# Substitutions in a minibinder against a GIY-YIG domain-containing protein

The target was a GIY-YIG domain-containing protein from Alphaproteobacteria.

Target sequence: MPTHRTFIATYIMASGRNGTLYVGMTANLTARVWKHRTGAFDGFGKAYGCTQLVWFEQHAWVVEAIRREKRIKKWLRDWKLQLIEAANPDWRDLAEGWYPVHDPNWTPPVEDEGFSGSASQPEG

Starting binder sequence: MSKEMKELKNETIKELAKKVGMSEKEARSIIDELLDPDSIDDIEDYRLLAKILIKQMAEIVKELKKQ

The predicted pose of the binder on its target:
């Protein structure tokens, strides 16, 4: 689990095995995946239920992550599937265990303590 | 692009130009290419990416001047 606020990555979310794919990049993978899982922002990923992290690649430089994401977005779907299955043939949610499910008030660390990254918690 | 995102992009361009030492025209070209709002649709994520990008570019320029 990435434990610090900065984790620059290109990543792929999926709705399930061989499902709808969302390609993205971020400077804080843990917080970004949380937003995908909780639906904290509107968009393609929320509309199609892309809540599972099926692939990611950490980069030392933001420019590397940007370039990688742009290239992958242009790939044929079959190429994206091959990329995922090379390292994750079972389509496991790679973020499994990243979040303490026993604490309903927990949110991941963010660079700014303001309103970013805070998800609405269900009552109970 | 939201009004807030447009303002953040403009602030980012000025900061890149100032901290790295380039014209705002050059900085705008870089930001237009690298920080596409269609790919980075979360304003907080954009802010963090922009901050790190500027820091890393300033570091690269500083290292090149040591050569």
């Amino acid at each position: 689990m990435p434990t610090h606020r900065t984790f620059i990555a290109t990543y792929i979310m999926a709705s399930g095995r061989n499902g709808t794919l969302y390609v993205g990049m971020t400077a804080n993978l843990t917080a970004r995946v949380w937003k995908h899982r909780t639906g904290a922002f509107d968009g393609f990923g929320k509309a199609y239920g892309c809540t599972q992290l099926v692939w990611f690649e950490q980069h030392a430089w933001v420019v590397e992550a940007i370039r990688r994401e742009k290239r992958i977005k242009k790939w044929l779907r079959d190429w994206k599937l091959q990329l995922i299955e090379a390292a994750n043939p079972d389509w496991r949610d790679l973020a499994e265990g990243w979040y303490p499910v026993h604490d309903p008030n927990w949110t991941p660390p963010v660079e700014d303590e303001g309103f970013s990254g805070s998800a609405s918690q269900p009552e109970g | 692009m939201s009004k807030e995102m447009k303002e953040l992009k403009n602030e980012t361009i000025k900061e890149l130009a100032k901290k790295v030492g380039m014209s705002e025209k050059e900085a705008r070209s870089i930001i237009d290419e690298l920080l596409d709002p269609d790919s980075i649709d979360d304003i907080e994520d954009y802010r963090l990416l922009a901050k790190i990008l500027i820091k890393q570019m300033a570091e690269i320029v500083k290292e090149l001047k040591k050569q």

All structures and binding effects were predicted rather than measured, and may be mistaken.

## 1. E44S and L48Y

In the starting binder, the first baseline, E44 grazed target K35 and L48 rested against target A27 and E111, both from helix 3. Substitutions E44S and L48Y made predicted binding worse, and were dropped. Y48 additionally reached target D112, but binder D41 and D42 lost their salt bridges to target R32, and binder D45 its hydrogen bond to target T26. Those losses probably outweighed the added packing.

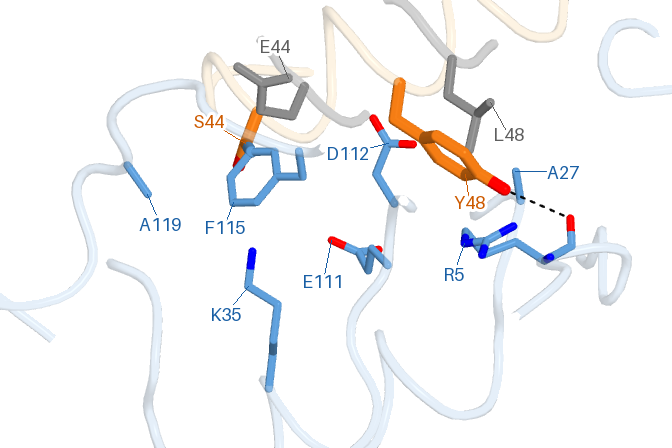
L48Y and E44S, with old side chains gray and new ones orange, near target residues in blue, including A27, K35, E111 and D112. Here and below, any dashes link polar atoms that lie close in one sampled model; the text counts only contacts that most of the models share.

## 2. I31M, L35F and D45E

Binder I31 in helix 2 had no lasting target contact, loop residue L35 brushed target I66, and D45 in helix 3 hydrogen-bonded to target T26. Following I31M, L35F and D45E, the candidate was expected to bind about as tightly as the baseline, which was retained. F35 settled against target I66, while E45 kept the hydrogen bond and added another to the target's A27 backbone. The extra contacts brought no evident net benefit.

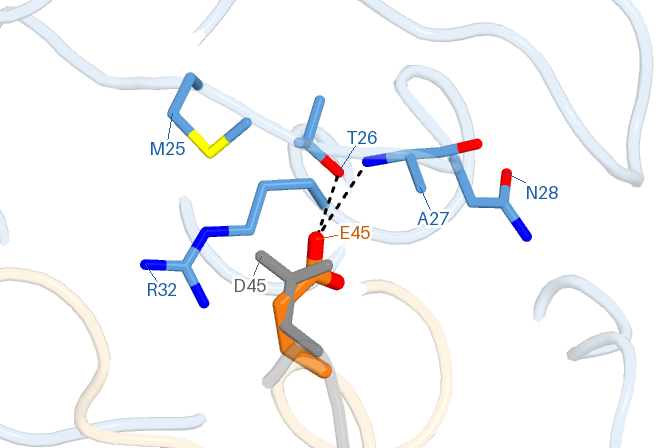
D45E beside target M25, T26, A27 and R32.

## 3. E44K and L49S

Binder E44 lay at the edge of target K35, while L49 nestled among target M25, T26, A27 and V62. With E44K and L49S made, the binder was predicted to bind far worse, and the baseline stood. The candidate could not be placed reliably on the target. Small, polar serine plausibly failed to fill leucine's space, though lysine may also have repelled target K35.

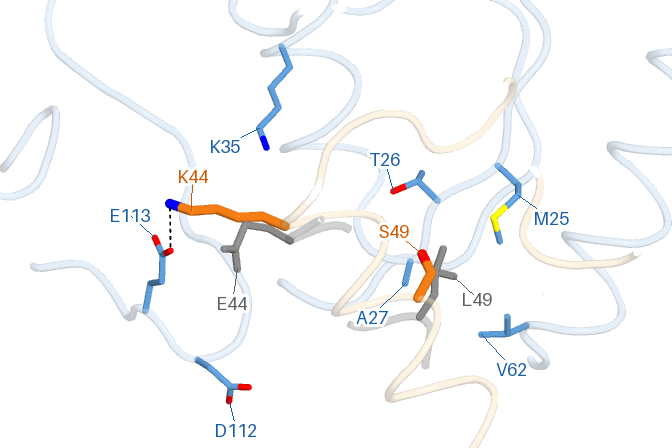
L49S and E44K with target M25, T26, A27, K35 and V62.

## 4. L48F and K51N

In helix 3, binder L48 touched target A27 and E111, whereas K51 had no regular partner. L48F and K51N made computed binding much weaker and were discarded. No dependable binding geometry emerged. A rigid ring may have fitted poorly in leucine's place, or asparagine may have destabilized the helix.

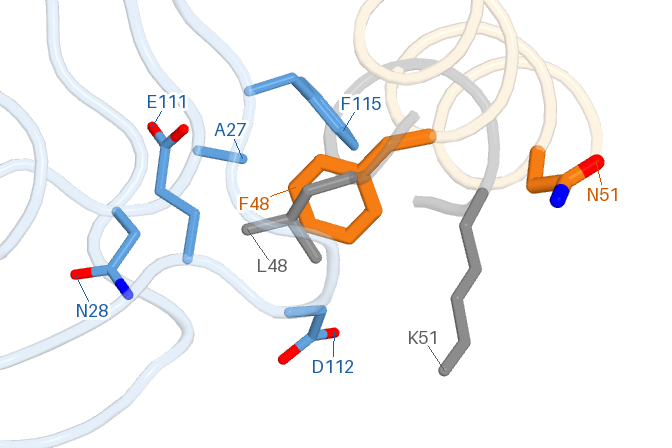
L48F and K51N near target A27, N28 and E111.

## 5. L34F, L48F and Q56Y

Binder L34 in helix 2 leaned on target I66, and L48 on target A27 and E111. Binder Q56 in helix 3 hydrogen-bonded to the target backbone at A60 and V62 and lay against W61. Following L34F, L48F and Q56Y, the binder was expected to hold far less tightly, so the baseline remained. Its placement was uncertain. The rings may have crowded the interface, and tyrosine lacked glutamine's hydrogen-bonding amide.

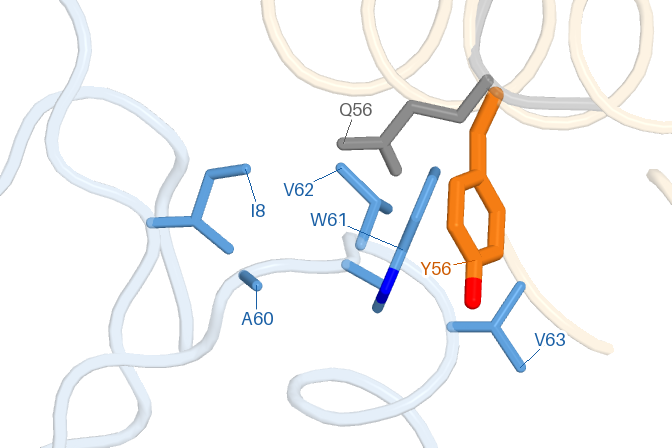
Q56Y, overlaid on the earlier design's pose, with target A60, W61 and V62.

## 6. L49N and Q56W

Binder L49 covered target M25, T26, A27 and V62, and binder Q56 held the backbone on either side of target W61. Once L49N and Q56W were made, modelled binding was far worse, and neither was kept. No trustworthy complex was obtained. Losing a hydrophobic anchor together with the backbone hydrogen bonds was a likely cause.

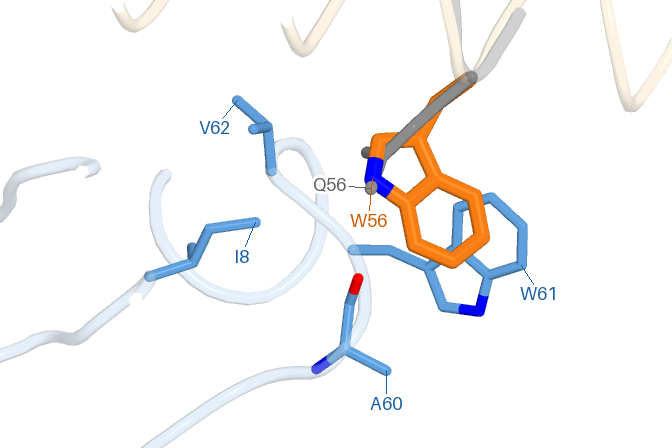
Q56W, superimposed on the earlier design's pose, beside target I8, A60, W61 and V62.

## 7. L34E, E44N and L53W

Binder L34 met target I66, E44 skimmed target K35, and L53 in helix 3 sat against target V62. L34E, E44N and L53W weakened predicted binding and were set aside. E34 only brushed target V63, I66, R67 and K70, N44 had no stable contact, and W53 touched target V62 and V63. Glutamate seemingly gave up hydrophobic packing without earning a salt bridge.

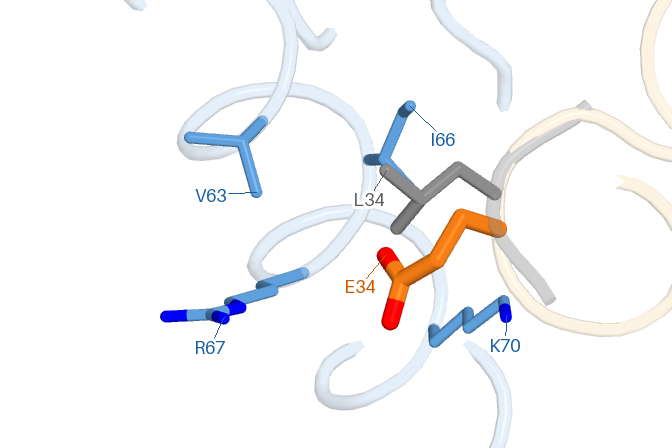
L34E facing target V63, I66, R67 and K70.

## 8. D36N, K51R and Q56E

Binder loop residue D36 grazed target K70, K51 lacked a partner, and Q56 bonded to the target's A60 and V62 backbone. Following D36N, K51R and Q56E, the candidate was computed to bind less tightly and was not adopted. N36 had no lasting contact, R51 formed a salt bridge with target E111, and E56 kept the bond to target V62 but not A60. Glutamate's inability to donate a hydrogen bond may have cost more than the bridge supplied.

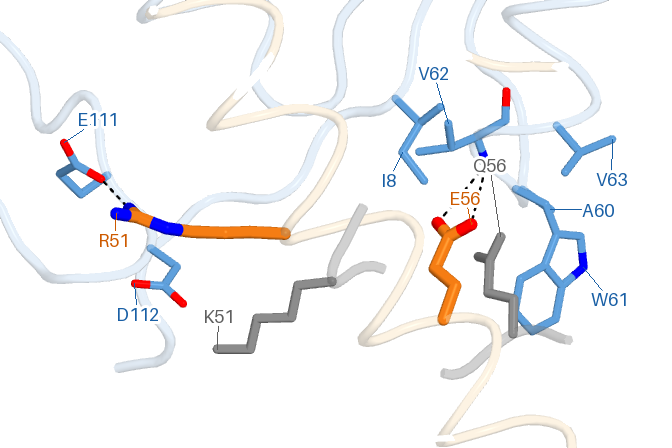
Q56E and K51R with target A60, W61, V62 and E111.

## 9. P37D, I40D and D45E

In the binder's loop, P37 had no steady partner and I40 touched target M25, while nearby binder D45 bonded to target T26. With P37D, I40D and D45E made, the candidate was predicted to bind better and became the baseline.

D37 remained free, but D40 hydrogen-bonded to target Y22, lay against target F41 and formed a salt bridge with target R32, which binder D41 relinquished. E45 engaged target T26, A27 and R32, and binder E44 paired with target K35. Since D45E had brought no evident gain in candidate 2, D40 seemed the likeliest contributor, although it was not tested alone.

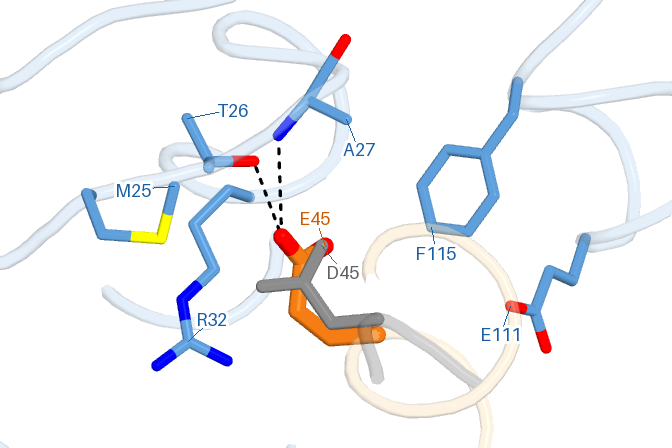
D45E among target M25, T26, A27, R32 and E111.

## 10. I52F and L53E

Binder I52 and L53, neighbors in helix 3, both pressed against target V62. I52F and L53E made modelled binding far worse, leaving the baseline unchanged. The binding arrangement was unresolved. A bulky ring and a carboxylate were probably poor partners for a small hydrophobic side chain.

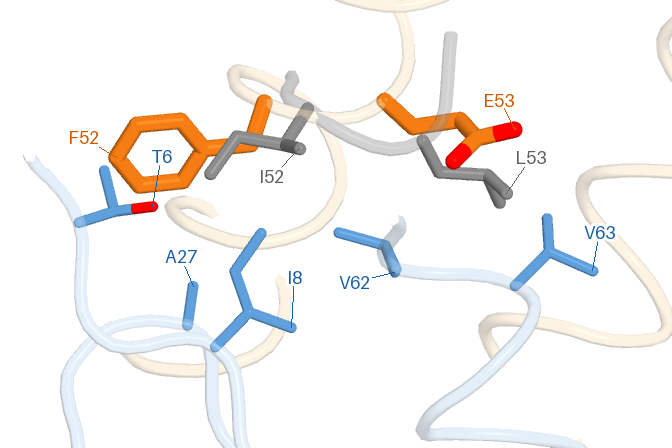
I52F and L53E near target I8, V62 and V63.

## 11. D41Y and Q56Y

Binder loop residue D41 sat near the like-charged target D42, and binder Q56 bonded to the target backbone. Following D41Y and Q56Y, expected binding was far less tight, and both were rejected. Y41 reached the target's M25 backbone and R32, while Y56 touched target W61 and V63 without the former hydrogen bonds. Binder D40 and D42 also lost their bridges to target R32, suggesting damage to both polar regions of the interface.

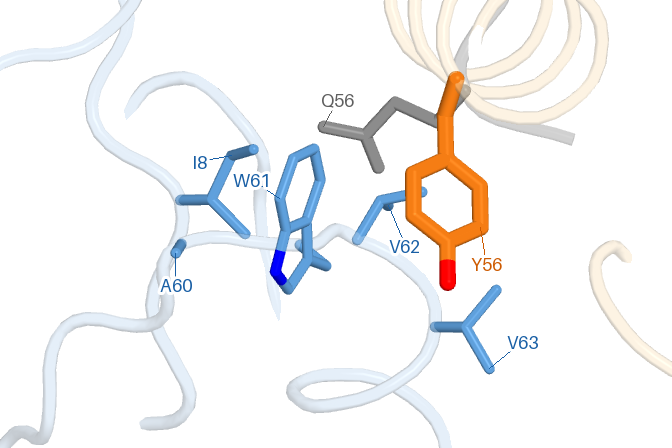
Q56Y alongside target A60, W61, V62 and V63.

## 12. D41V and Q56L

In the baseline, binder D41 still faced target D42, and Q56 still held the backbone of target A60 and V62. When D41V and Q56L were made, the binder was predicted to bind far worse, and neither was carried forward. No reliable placement was found. Leucine approximated glutamine's size without its amide, hinting that hydrogen bonding mattered, though valine could also have disturbed the loop.

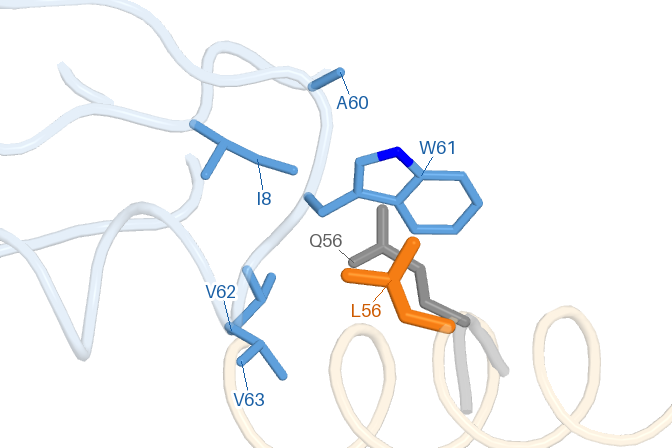
Q56L, laid onto the earlier design's pose, with target A60, W61 and V62.

## 13. L34W and D42W

Binder L34 contacted target I66, while binder loop residue D42 formed salt bridges with target R32 and K35 and touched F41. L34W and D42W lowered predicted affinity, so the baseline held. W34 met target I66 and made a backbone hydrogen bond with target K70, and W42 lay against target R32, K35 and F41. Binder D38 gained a bridge to target K73, but those from binder positions 40, 42 and 44 disappeared. Packing apparently could not replace that charge pairing.

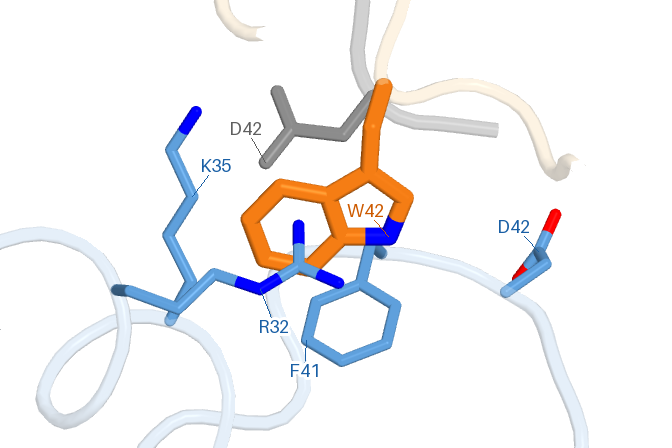
D42W beside target R32, K35, F41 and D42.

## 14. L35I and E45R

Binder L35 lightly touched target I66, while E45 hydrogen-bonded to target T26 and the A27 backbone and rested against target R32. Following L35I and E45R, the candidate was predicted to bind far more tightly and became the baseline.

I35 had no persistent contact, and binder E33 lost its backbone bond to target K70. R45 lay along target T26 and R32 and hydrogen-bonded to the target's M25 backbone. Arginine's reach and ability to donate hydrogen bonds may have outweighed its closeness to the positive R32, but the contacts did not fully explain so large a gain, and neither substitution was isolated.

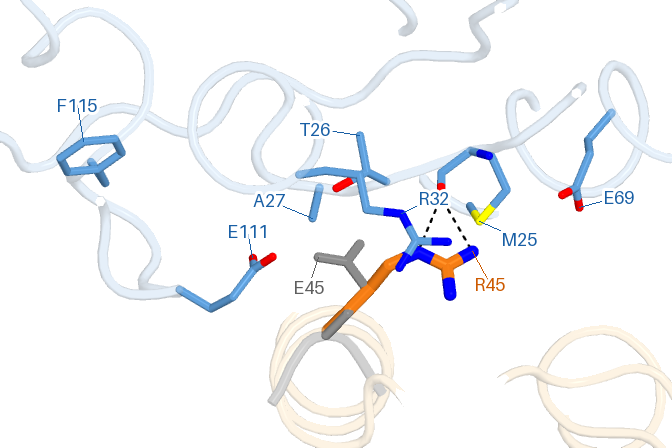
E45R with target M25, T26, R32, E69 and E111.

## 15. D41H and E59L

Binder D41 hydrogen-bonded to the backbone of target D42 despite their like charges, and binder E59 in helix 3 had no regular contact. With D41H and E59L made, computed binding was worse, and the baseline was kept. Neither new residue engaged the target steadily. Binder E33 and R45 gained contacts, but L49 lost its hold on target V62. That loss and the missing aspartate hydrogen bond may have outweighed any relief from repulsion.

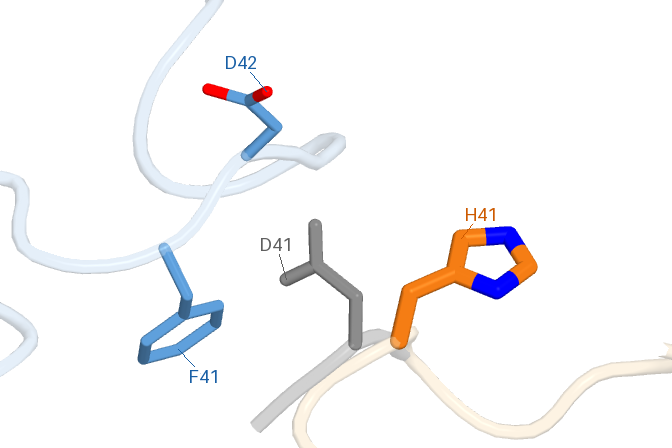
D41H near target F41 and D42.

## 16. E33F, D42W and R45F

Binder E33 in helix 2 skimmed target I66 and K70, binder D42 paired with target R32 and K35, and R45 bonded to the target's M25 backbone. E33F, D42W and R45F made expected binding much worse and were abandoned. The complex could not be modelled with confidence. The aromatic replacements presumably dismantled the polar network around target R32.

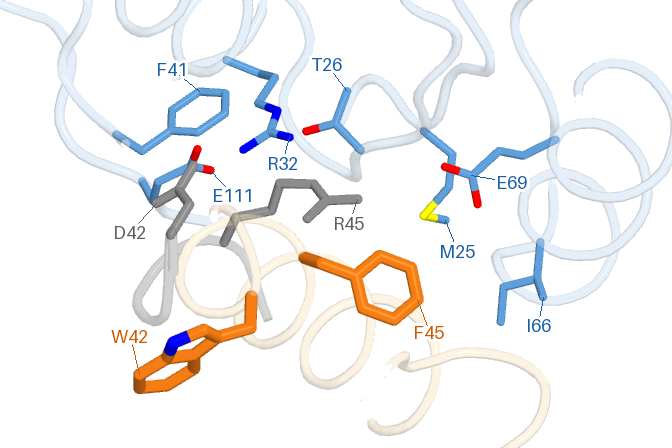
R45F and D42W, overlaid on the earlier design's pose, with target M25, T26, R32 and F41.

## 17. K6E, D40I and R45E

Binder K6 in helix 1 had no lasting contact, D40 engaged target Y22, R32 and F41, and R45 held the target's M25 backbone. Following K6E, D40I and R45E, the candidate was predicted to bind far less tightly and was dropped. The binder shifted on the target. I40 found no stable partner, E45 bonded to target T26, and binder D41 regained its bridge to target R32. Undoing two accepted substitutions probably caused the decline, though a role for K6E was not excluded.

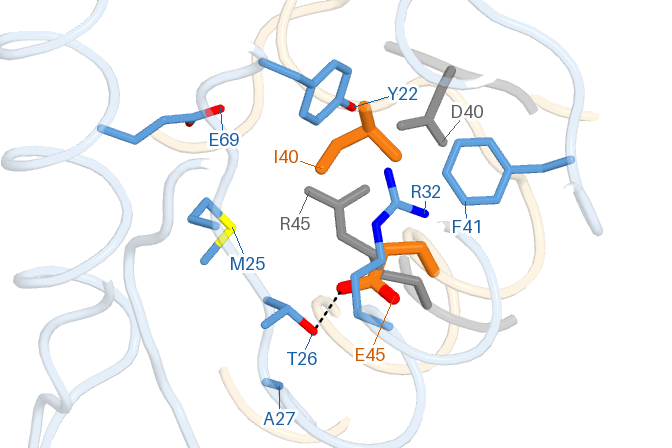
R45E and D40I among target Y22, M25, T26, R32 and F41.

## The resulting design and the target's preferences

Candidate 14 was the best overall, carrying L35I, P37D, I40D and D45R relative to the start. Its interface was modelled confidently, and its predicted binding was far better than the starting binder's.

Final sequence: MSKEMKELKNETIKELAKKVGMSEKEARSIIDELIDDDSDDDIERYRLLAKILIKQMAEIVKELKKQ

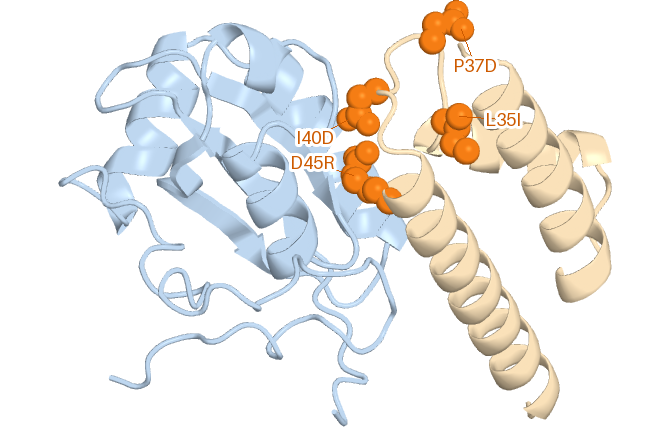
The whole final complex, with the target pale blue, the binder pale orange and side chains that differ from the start as orange spheres.

The predictions favored aliphatic packing by the binder: L34 on target I66, L48 on target A27 and E111, L49 between target M25–A27 and V62, I52 and L53 on target V62, and I60 on target W61. They also favored glutamine at binder position 56, whose amide bonded to the target's A60 and V62 backbone.

Around target Y22, R32, K35 and F41, the preferred binder offered aspartates at positions 40 and 42, retained its own D41, and reached the target's M25 backbone with arginine at 45. Binder D36 and K55 added salt bridges to target K70 and E113, respectively.

The predictions disfavored candidates that put aromatic or polar residues in the aliphatic patch, replaced binder Q56, or removed the acids at binder positions 40 to 42. Because substitutions always came in groups, these preferences were inferred from recurring patterns.